# Side-chain chemistry at a nanobody interface with Hcp

A binder at this site must reconcile two kinds of chemistry. The target, the type VI secretion system protein Hcp from Bosea, presents strands and loops in which small aliphatic residues lie among lysines and carboxylates. A nanobody has to cover the nonpolar patches while leaving the neighbouring charges and backbone groups with a partner, or with water. All structures and binding effects described here are predicted by computation, and none has been measured.

Target sequence: MAAEDIHLKLESPSVEGDSTVKGHEKELALQSWSFGANQTASMHEATGGGKGKSSFSDVQCFMRADTASVTLLQFLAKGTHIGKGTLIQRKAGDKPLDFVTLIMEEIIVSSVSLSGSGDEATVSFSLNFAKFEYKFAAQDAKGNKGKEPSFKYDIAKVDAA

Starting nanobody: QVQLAESGGGLVQAGGSLRLSCAASGRTSRLYAMGWFRQAPGKERDFVAGIRWFSGTTYYADSVKGRFTITRDNYKNTLYLQMDSLKPEDTAVYYCKGLVRGSGYQGTDDVWGQGTLVTVSS

Predicted structure:
Amino acid sequence: MAAEDIHLKLESPSVEGDSTVKGHEKELALQSWSFGANQTASMHEATGGGKGKSSFSDVQCFMRADTASVTLLQFLAKGTHIGKGTLIQRKAGDKPLDFVTLIMEEIIVSSVSLSGSGDEATVSFSLNFAKFEYKFAAQDAKGNKGKEPSFKYDIAKVDAA
Amino acid sequence: QVQLAESGGGLVQAGGSLRLSCAASGRTSRLYAMGWFRQAPGKERDFVAGIRWFSGTTYYADSVKGRFTITRDNYKNTLYLQMDSLKPEDTAVYYCKGLVRGSGYQGTDDVWGQGTLVTVSS
Repeated sequence: MAAEDIHLKLESPSVEGDSTVKGHEKELALQSWSFGANQTASMHEATGGGKGKSSFSDVQCFMRADTASVTLLQFLAKGTHIGKGTLIQRKAGDKPLDFVTLIMEEIIVSSVSLSGSGDEATVSFSLNFAKFEYKFAAQDAKGNKGKEPSFKYDIAKVDAA
Repeated sequence: QVQLAESGGGLVQAGGSLRLSCAASGRTSRLYAMGWFRQAPGKERDFVAGIRWFSGTTYYADSVKGRFTITRDNYKNTLYLQMDSLKPEDTAVYYCKGLVRGSGYQGTDDVWGQGTLVTVSS
């Protein structure tokens, strides 16, 4: 598929990259992303907890290095708190569709790794966040946007024992 | 690793005040949030108050709203609970809890302090 199908916008403060894609200008153009969750039900029976615990990974991001790589390092070194991040993955075609949306809040850059080889450089980075919303849009038989269920979760609400 | 240590508990008469402290040490840059819980004899550990570490947004159990105030001091990495208008029902061991930012697929951990006893006499 076409390059630049995945974009990440980081705001408050902004991290600006080199994307020229319409509607995503100056966003971070990602090559890949990953995010996971686990449930640790019953592992803490000896401590008296009756509830399983959900745990969520940082979002792992991979991109060609651009000007954002400097800002990502700067924010990591300073521990800068980013208010909001929006990751959108799009299916290309005659009717482009944003089929994945991941919205994150209260973000820190938790890792940055820079690699160079020949005339290419890449950046791997991770985002830790306190709250997120994940949306997935189905595509109907005509290629239009169908149902878009979502899931919201607040990792940092400290109200359970 | 983040370690938590509570202090400031003691005996106080009903209507009085106490201020609890929870000192955080270690990798405190990894904190999402902190909070206070309490456990009365023979009861479950109950939520009292919490604070988001970066934003400072606070939230409270209904039973303590208007009487208790949670705050933080970023210079000392210390969480506070100001407890005013204390009632005998507030008698409990008070525990400090931290929610710590993880890395990889095991992204969060709970960290607890050892507790500090608060006794409110009538």

Both chains are numbered sequentially, not by an antibody scheme. In the starting model, the binder's framework residues F37, F47 and W112 lie against the target's tail, V158 to A161, while its CDR loops cover the region around target N128 and A156. Each mutant is made from, and compared with, the best design so far, called the template.

## CDR1 and CDR3 around the target strands

When Y32T+A33L is introduced, the predicted complex is far weaker. In the template, CDR1 residue Y32 hydrogen-bonds to target N128 and the F129 backbone and rests against A130, I155 and A156, while binder A33 also meets A156. The mutant yields no reliable binding geometry. Threonine may be too short to fill the space, or leucine too large for its own, and the pair cannot separate these explanations.

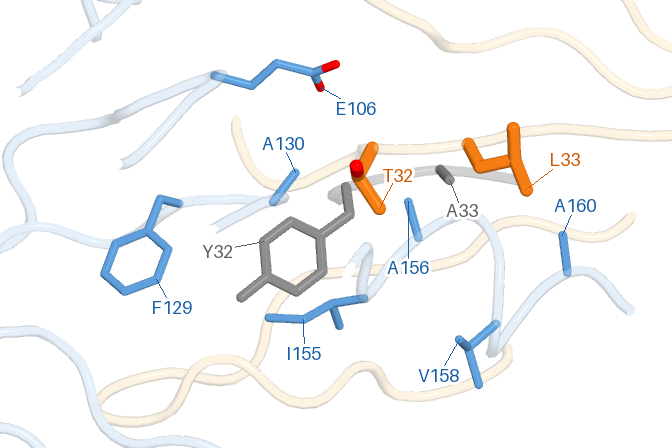
Y32T+A33L near target F129, A130, I155 and A156, with old side chains in gray, new ones in orange and target residues in blue. The close-ups each come from a single predicted structure, whose polar contacts are dashed; some don't hold up in repeat predictions, and the text doesn't count them.

Once G104P+Y105N is made in CDR3, the binder is expected to grip about as tightly as the template. Proline gains a backbone hydrogen bond to target D58, which glycine only grazed, while asparagine gives up the tyrosine's packing against target G36 and S57. Gain and loss may cancel, and the template is kept.

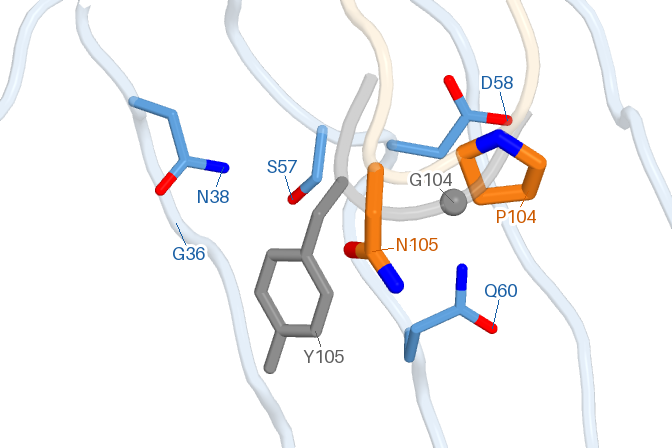
G104P+Y105N beside target G36, N38, S57 and D58.

The Q106R mutant should bind about as well as the template. This CDR3 glutamine only brushes target S55, and arginine does little more at S55 and F56. The new charge finds no partner, which may explain the lack of effect, and it is not retained.

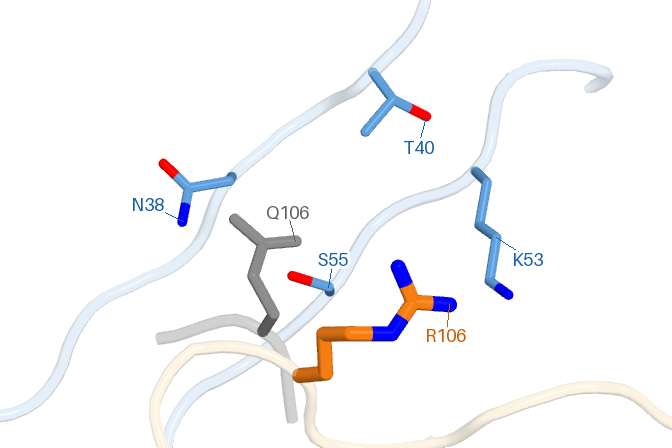
Q106R with target N38, T40, K53 and S55.

For Y32M+Y105Q, the prediction is enhanced binding. Methionine abandons the tyrosine's hydrogen bonds but still covers target A130 and A156, a nonpolar patch suited to a flexible, hydrophobic chain. In CDR3, glutamine replaces aromatic packing with a hydrogen bond to target S55 and another from its backbone to target N128. Either mutation could supply the gain, and both enter the template.

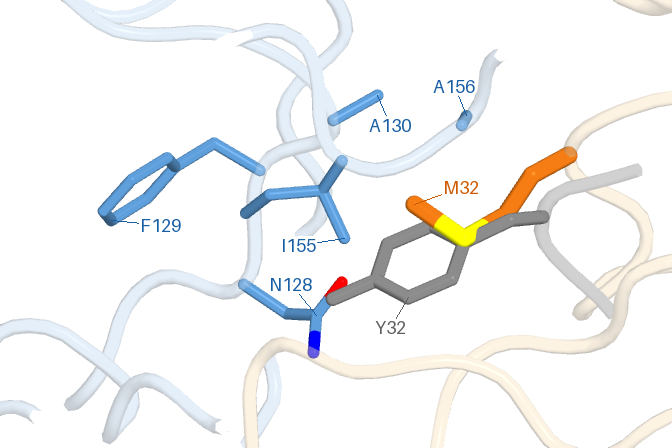
Y32M among target N128, F129, A130, I155 and A156.

S55R+R101K is computed to be unfavorable. The new CDR2 arginine leans on target E106, which serine hardly reached. In CDR3, R101 had hydrogen-bonded to target N128 and to the backbones of E106 and N128, while lying against I108. Lysine forms a salt bridge with target D58 but loses those bonds. A single ammonium group plausibly cannot replace a guanidinium that serves several acceptors, although S55R may share the cost. The template stands.

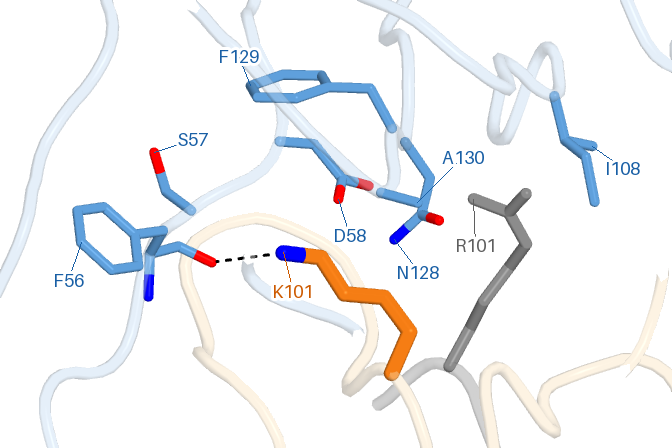
R101K with target D58, I108 and N128.

## CDR2, the target's tail and the neighbouring loops

When F54P+K97R is introduced, the modelled complex is about as stable as before. Proline removes the CDR2 ring from target H81. At the base of CDR3, arginine shifts the lysine's backbone hydrogen bond from target A160 to V158 and sits close to the like charge of target K53. Binder F37 loses much of its hold on the tail, while G104, G107 and D110 gain polar contacts. The exchanges appear to balance, and neither mutation is kept.

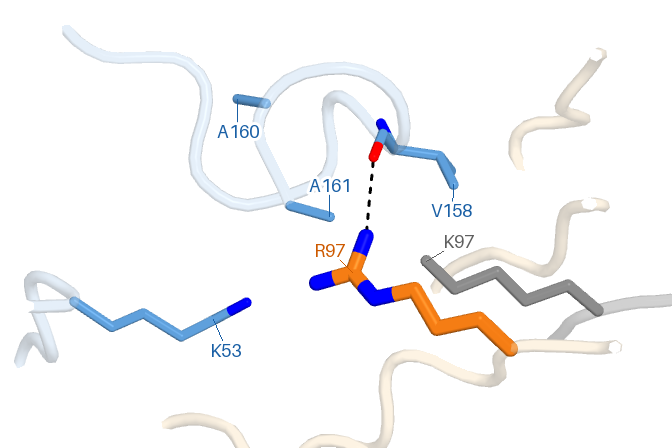
K97R beside target K53, V158, A160 and A161.

With R30I+Q105Y, the binder is predicted to hold the target more loosely. R30 in CDR1 barely reached target I108, and isoleucine makes no lasting contact. The restored tyrosine spreads across target G36, A37, N38 and S57, but bonds to target S55 through its backbone where glutamine used its side chain. Broader contact is thus no guarantee of improvement. The result is compatible with a preference for glutamine here, though R30I clouds that inference, and the template is unchanged.

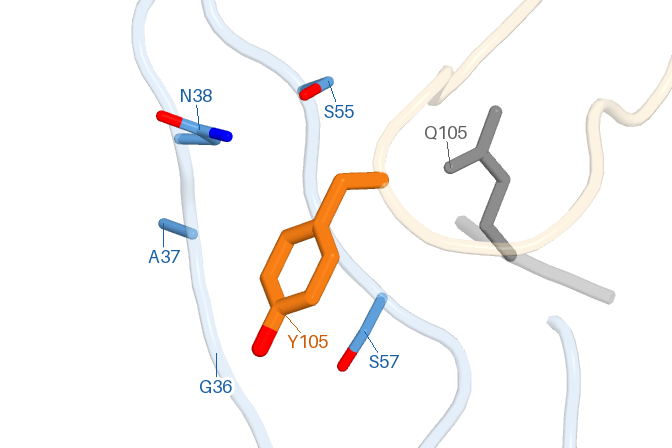
Q105Y near target G36, A37, N38, S55 and S57, with the old binder laid onto the new pose.

The F54N+Y59N mutant should bind more tightly than the template. Both mutations exchange a CDR2 ring for a small amide. N54 largely withdraws from target H81. N59 lies against target K157 and hydrogen-bonds to the V158 backbone, whereas Y59 in this template only skims D159. Binder G104, G107 and D110 also gain polar contacts with target D58, N128 and K53, but these appeared with F54P+K97R without net benefit. Both asparagines are carried forward.

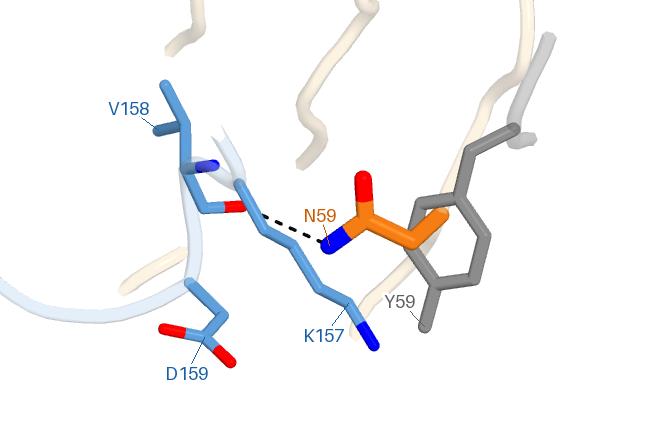
Y59N against target K157, V158 and D159.

Taken alone, the reversion N59Y is predicted to make little difference. Tyrosine now keeps both the K157 contact and the hydrogen bond to the target's V158 backbone, so either side chain can do this job. This points indirectly to F54N as the likelier source of the preceding gain, perhaps because an amide suits the polar surroundings better than a phenyl ring. N59 stays.

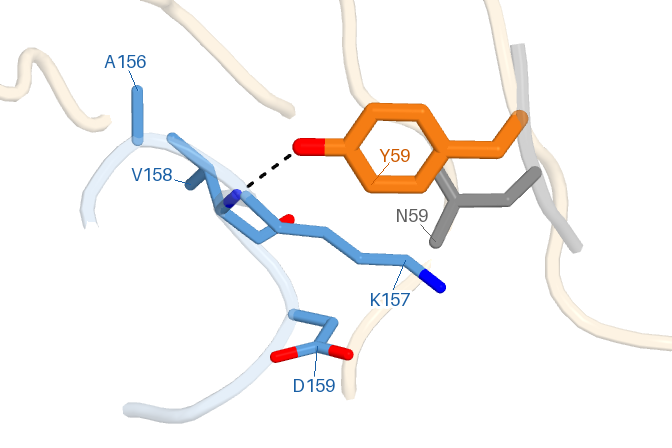
N59Y with target A156, K157, V158 and D159.

## The charged patch at K131 and D154

The charge reversal R52E is computed to be favorable. In the template, this CDR2 arginine forms salt bridges with target E106 and D154. Glutamate instead pairs with target K131 and adds packing against K157 to that on A156, while binder N54 settles against E106. The improvement comes despite the like charge of target D154 nearby. A patch carrying both charges can offer partners to either sign, and here the shorter, acidic chain seems to fit better among the lysines. As the only mutation, R52E earns the credit, and it joins the template.

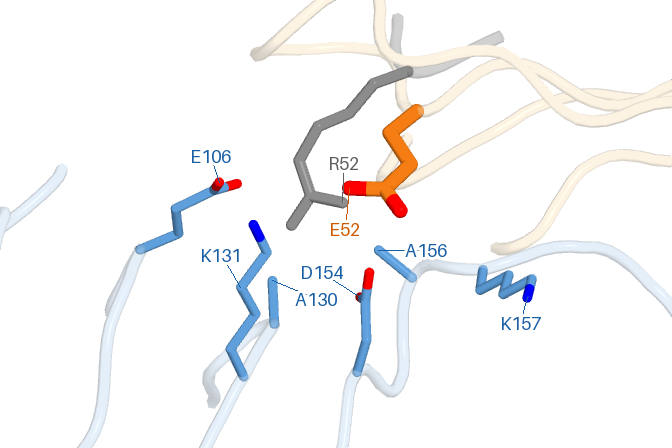
R52E among target E106, K131, D154, A156 and K157.

When M32Y+E52R is introduced, the predicted complex is far weaker. Tyrosine recovers its hydrogen bonds to target N128 and F129, and arginine its salt bridges to target E106 and D154. However, the K131 pairing disappears, and binder N54 and N59 lose their packing on target E106 and K157. Undoing R52E should account for part of the loss, and its size suggests that methionine matters too. The template keeps M32 and E52.

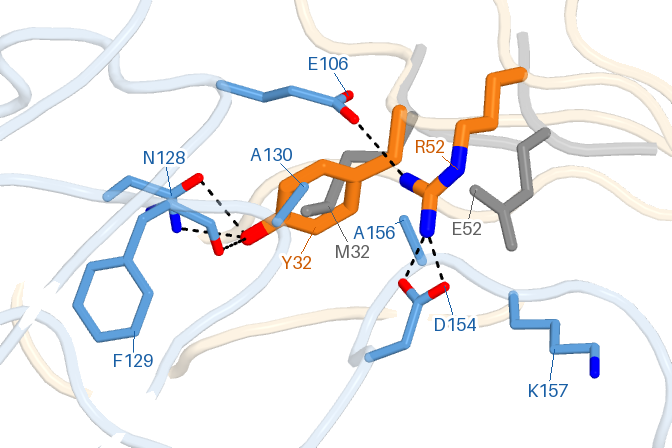
M32Y+E52R with target E106, N128, F129, A130, D154 and A156.

## CDR3 and the adjoining surface

Once S103N is made, the binder is expected to grip much as the template does. Serine and asparagine alike make only glancing contact with target D58 and S110. A conservative polar exchange at the rim probably has little to alter, and serine is retained.

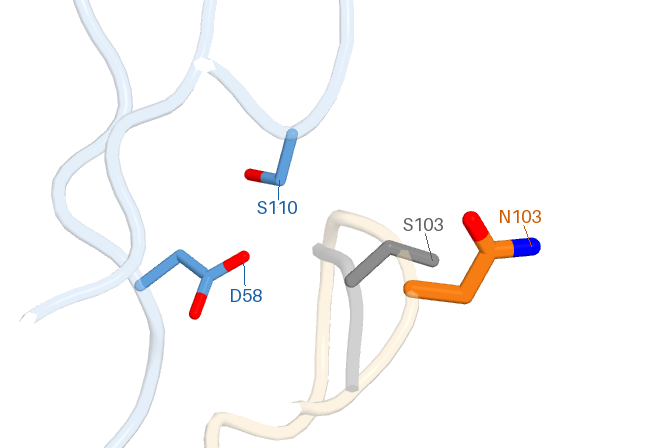
S103N near target D58 and S110.

The G35Q+G104A mutant should bind far less tightly than the template, and no dependable arrangement of the complex emerges. Binder G35 lies just within reach of target V158, and G104 bonds through its backbone to target D58. Since proline was tolerated at 104 in an earlier mutant, glycine does not seem indispensable there. Crowding by glutamine at 35 is the more plausible cause, though it is not tested alone. Both glycines stay.

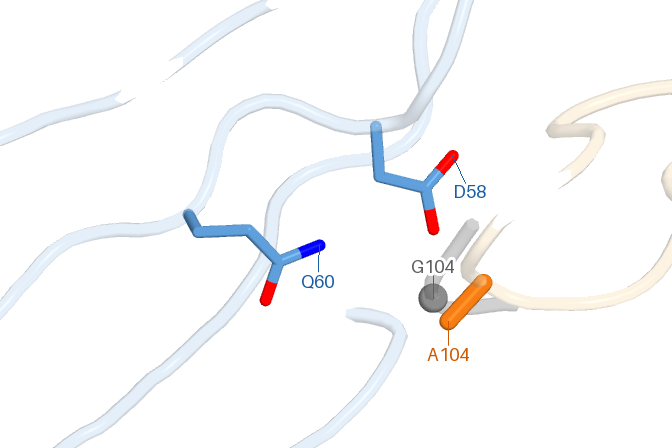
G104A beside target D58 and Q60.

For L99T+D110E, the calculation indicates reduced binding. Threonine preserves the leucine's contact with target A156 and adds a hydrogen bond to its backbone. Glutamate still touches target K53 but loses the aspartate's salt bridge, and binder E52 and N54 shed some packing. The longer acid may misplace its charge, or threonine may offer too little nonpolar surface. Neither CDR3 mutation is adopted.

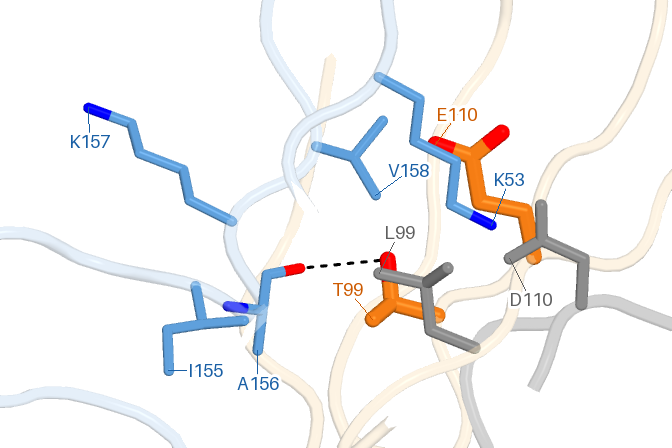
L99T+D110E with target K53, I155, A156, K157 and V158.

E52S+K97V is unfavorable in the model. Serine bonds to the target's A156 backbone but forfeits the salt bridge with K131. Valine rests on target V158 and loses the lysine's hydrogen bond to the A160 backbone. Although the mutations remove the like-charge approaches to target D154 and K53, that relief seems not to repay the lost interactions. The template is retained.

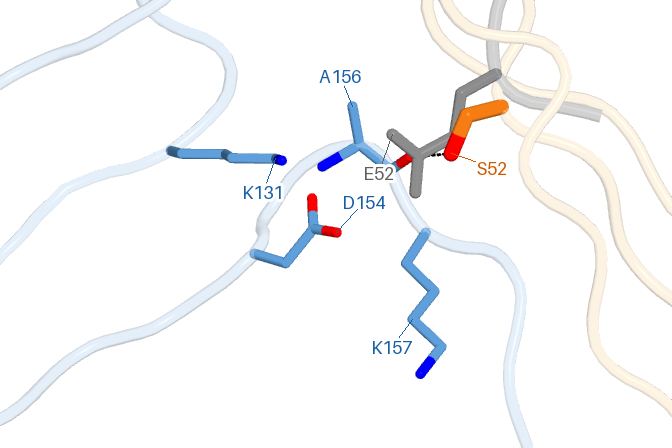
E52S near target K131, D154, A156 and K157.

## The interface as a whole

The best design carries Y32M+R52E+F54N+Y59N+Y105Q. It is predicted to bind far better than the starting nanobody, although its modelled interface carries only moderate confidence.

Final nanobody: QVQLAESGGGLVQAGGSLRLSCAASGRTSRLMAMGWFRQAPGKERDFVAGIEWNSGTTNYADSVKGRFTITRDNYKNTLYLQMDSLKPEDTAVYYCKGLVRGSGQQGTDDVWGQGTLVTVSS

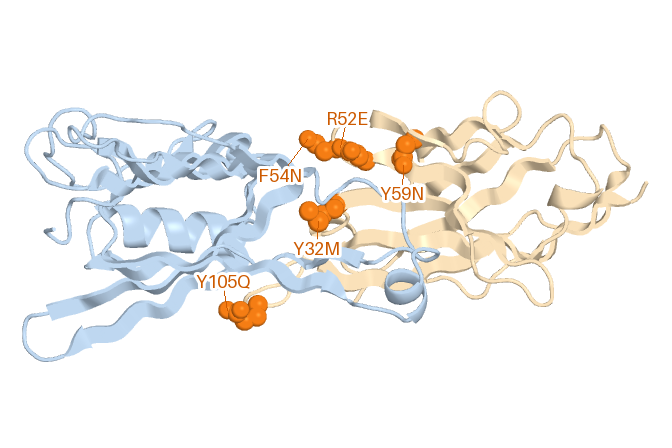
The whole final complex, with the target in pale blue, the binder in pale orange and side chains that differ from the start as orange spheres.

The predictions favor nonpolar cover for target A130, I155 and A156, supplied by binder M32, A33 and L99. The target's tail lies against the aromatic F37, F47 and W112, which were never varied, while its backbone takes hydrogen bonds from binder K97 and from asparagine or tyrosine at 59.

Around this core, the models favor well-placed polar groups. The clearest preference is for glutamate at binder position 52, facing target K131. Less direct evidence supports a small amide at 54, arginine at 101 to bridge target E106 and N128, and aspartate at 110 opposite target K53. Glutamine at 105 accompanies a gain, but its contacts are not prominent in the final model. The exchanges tried at binder positions 103 and 106 make little difference.

The predictions argue against restoring Y32 together with R52, and counsel caution over bulk at binder positions 33 and 35. They also discourage giving up an established salt bridge or hydrogen-bond network merely to add contact or escape a nearby like charge.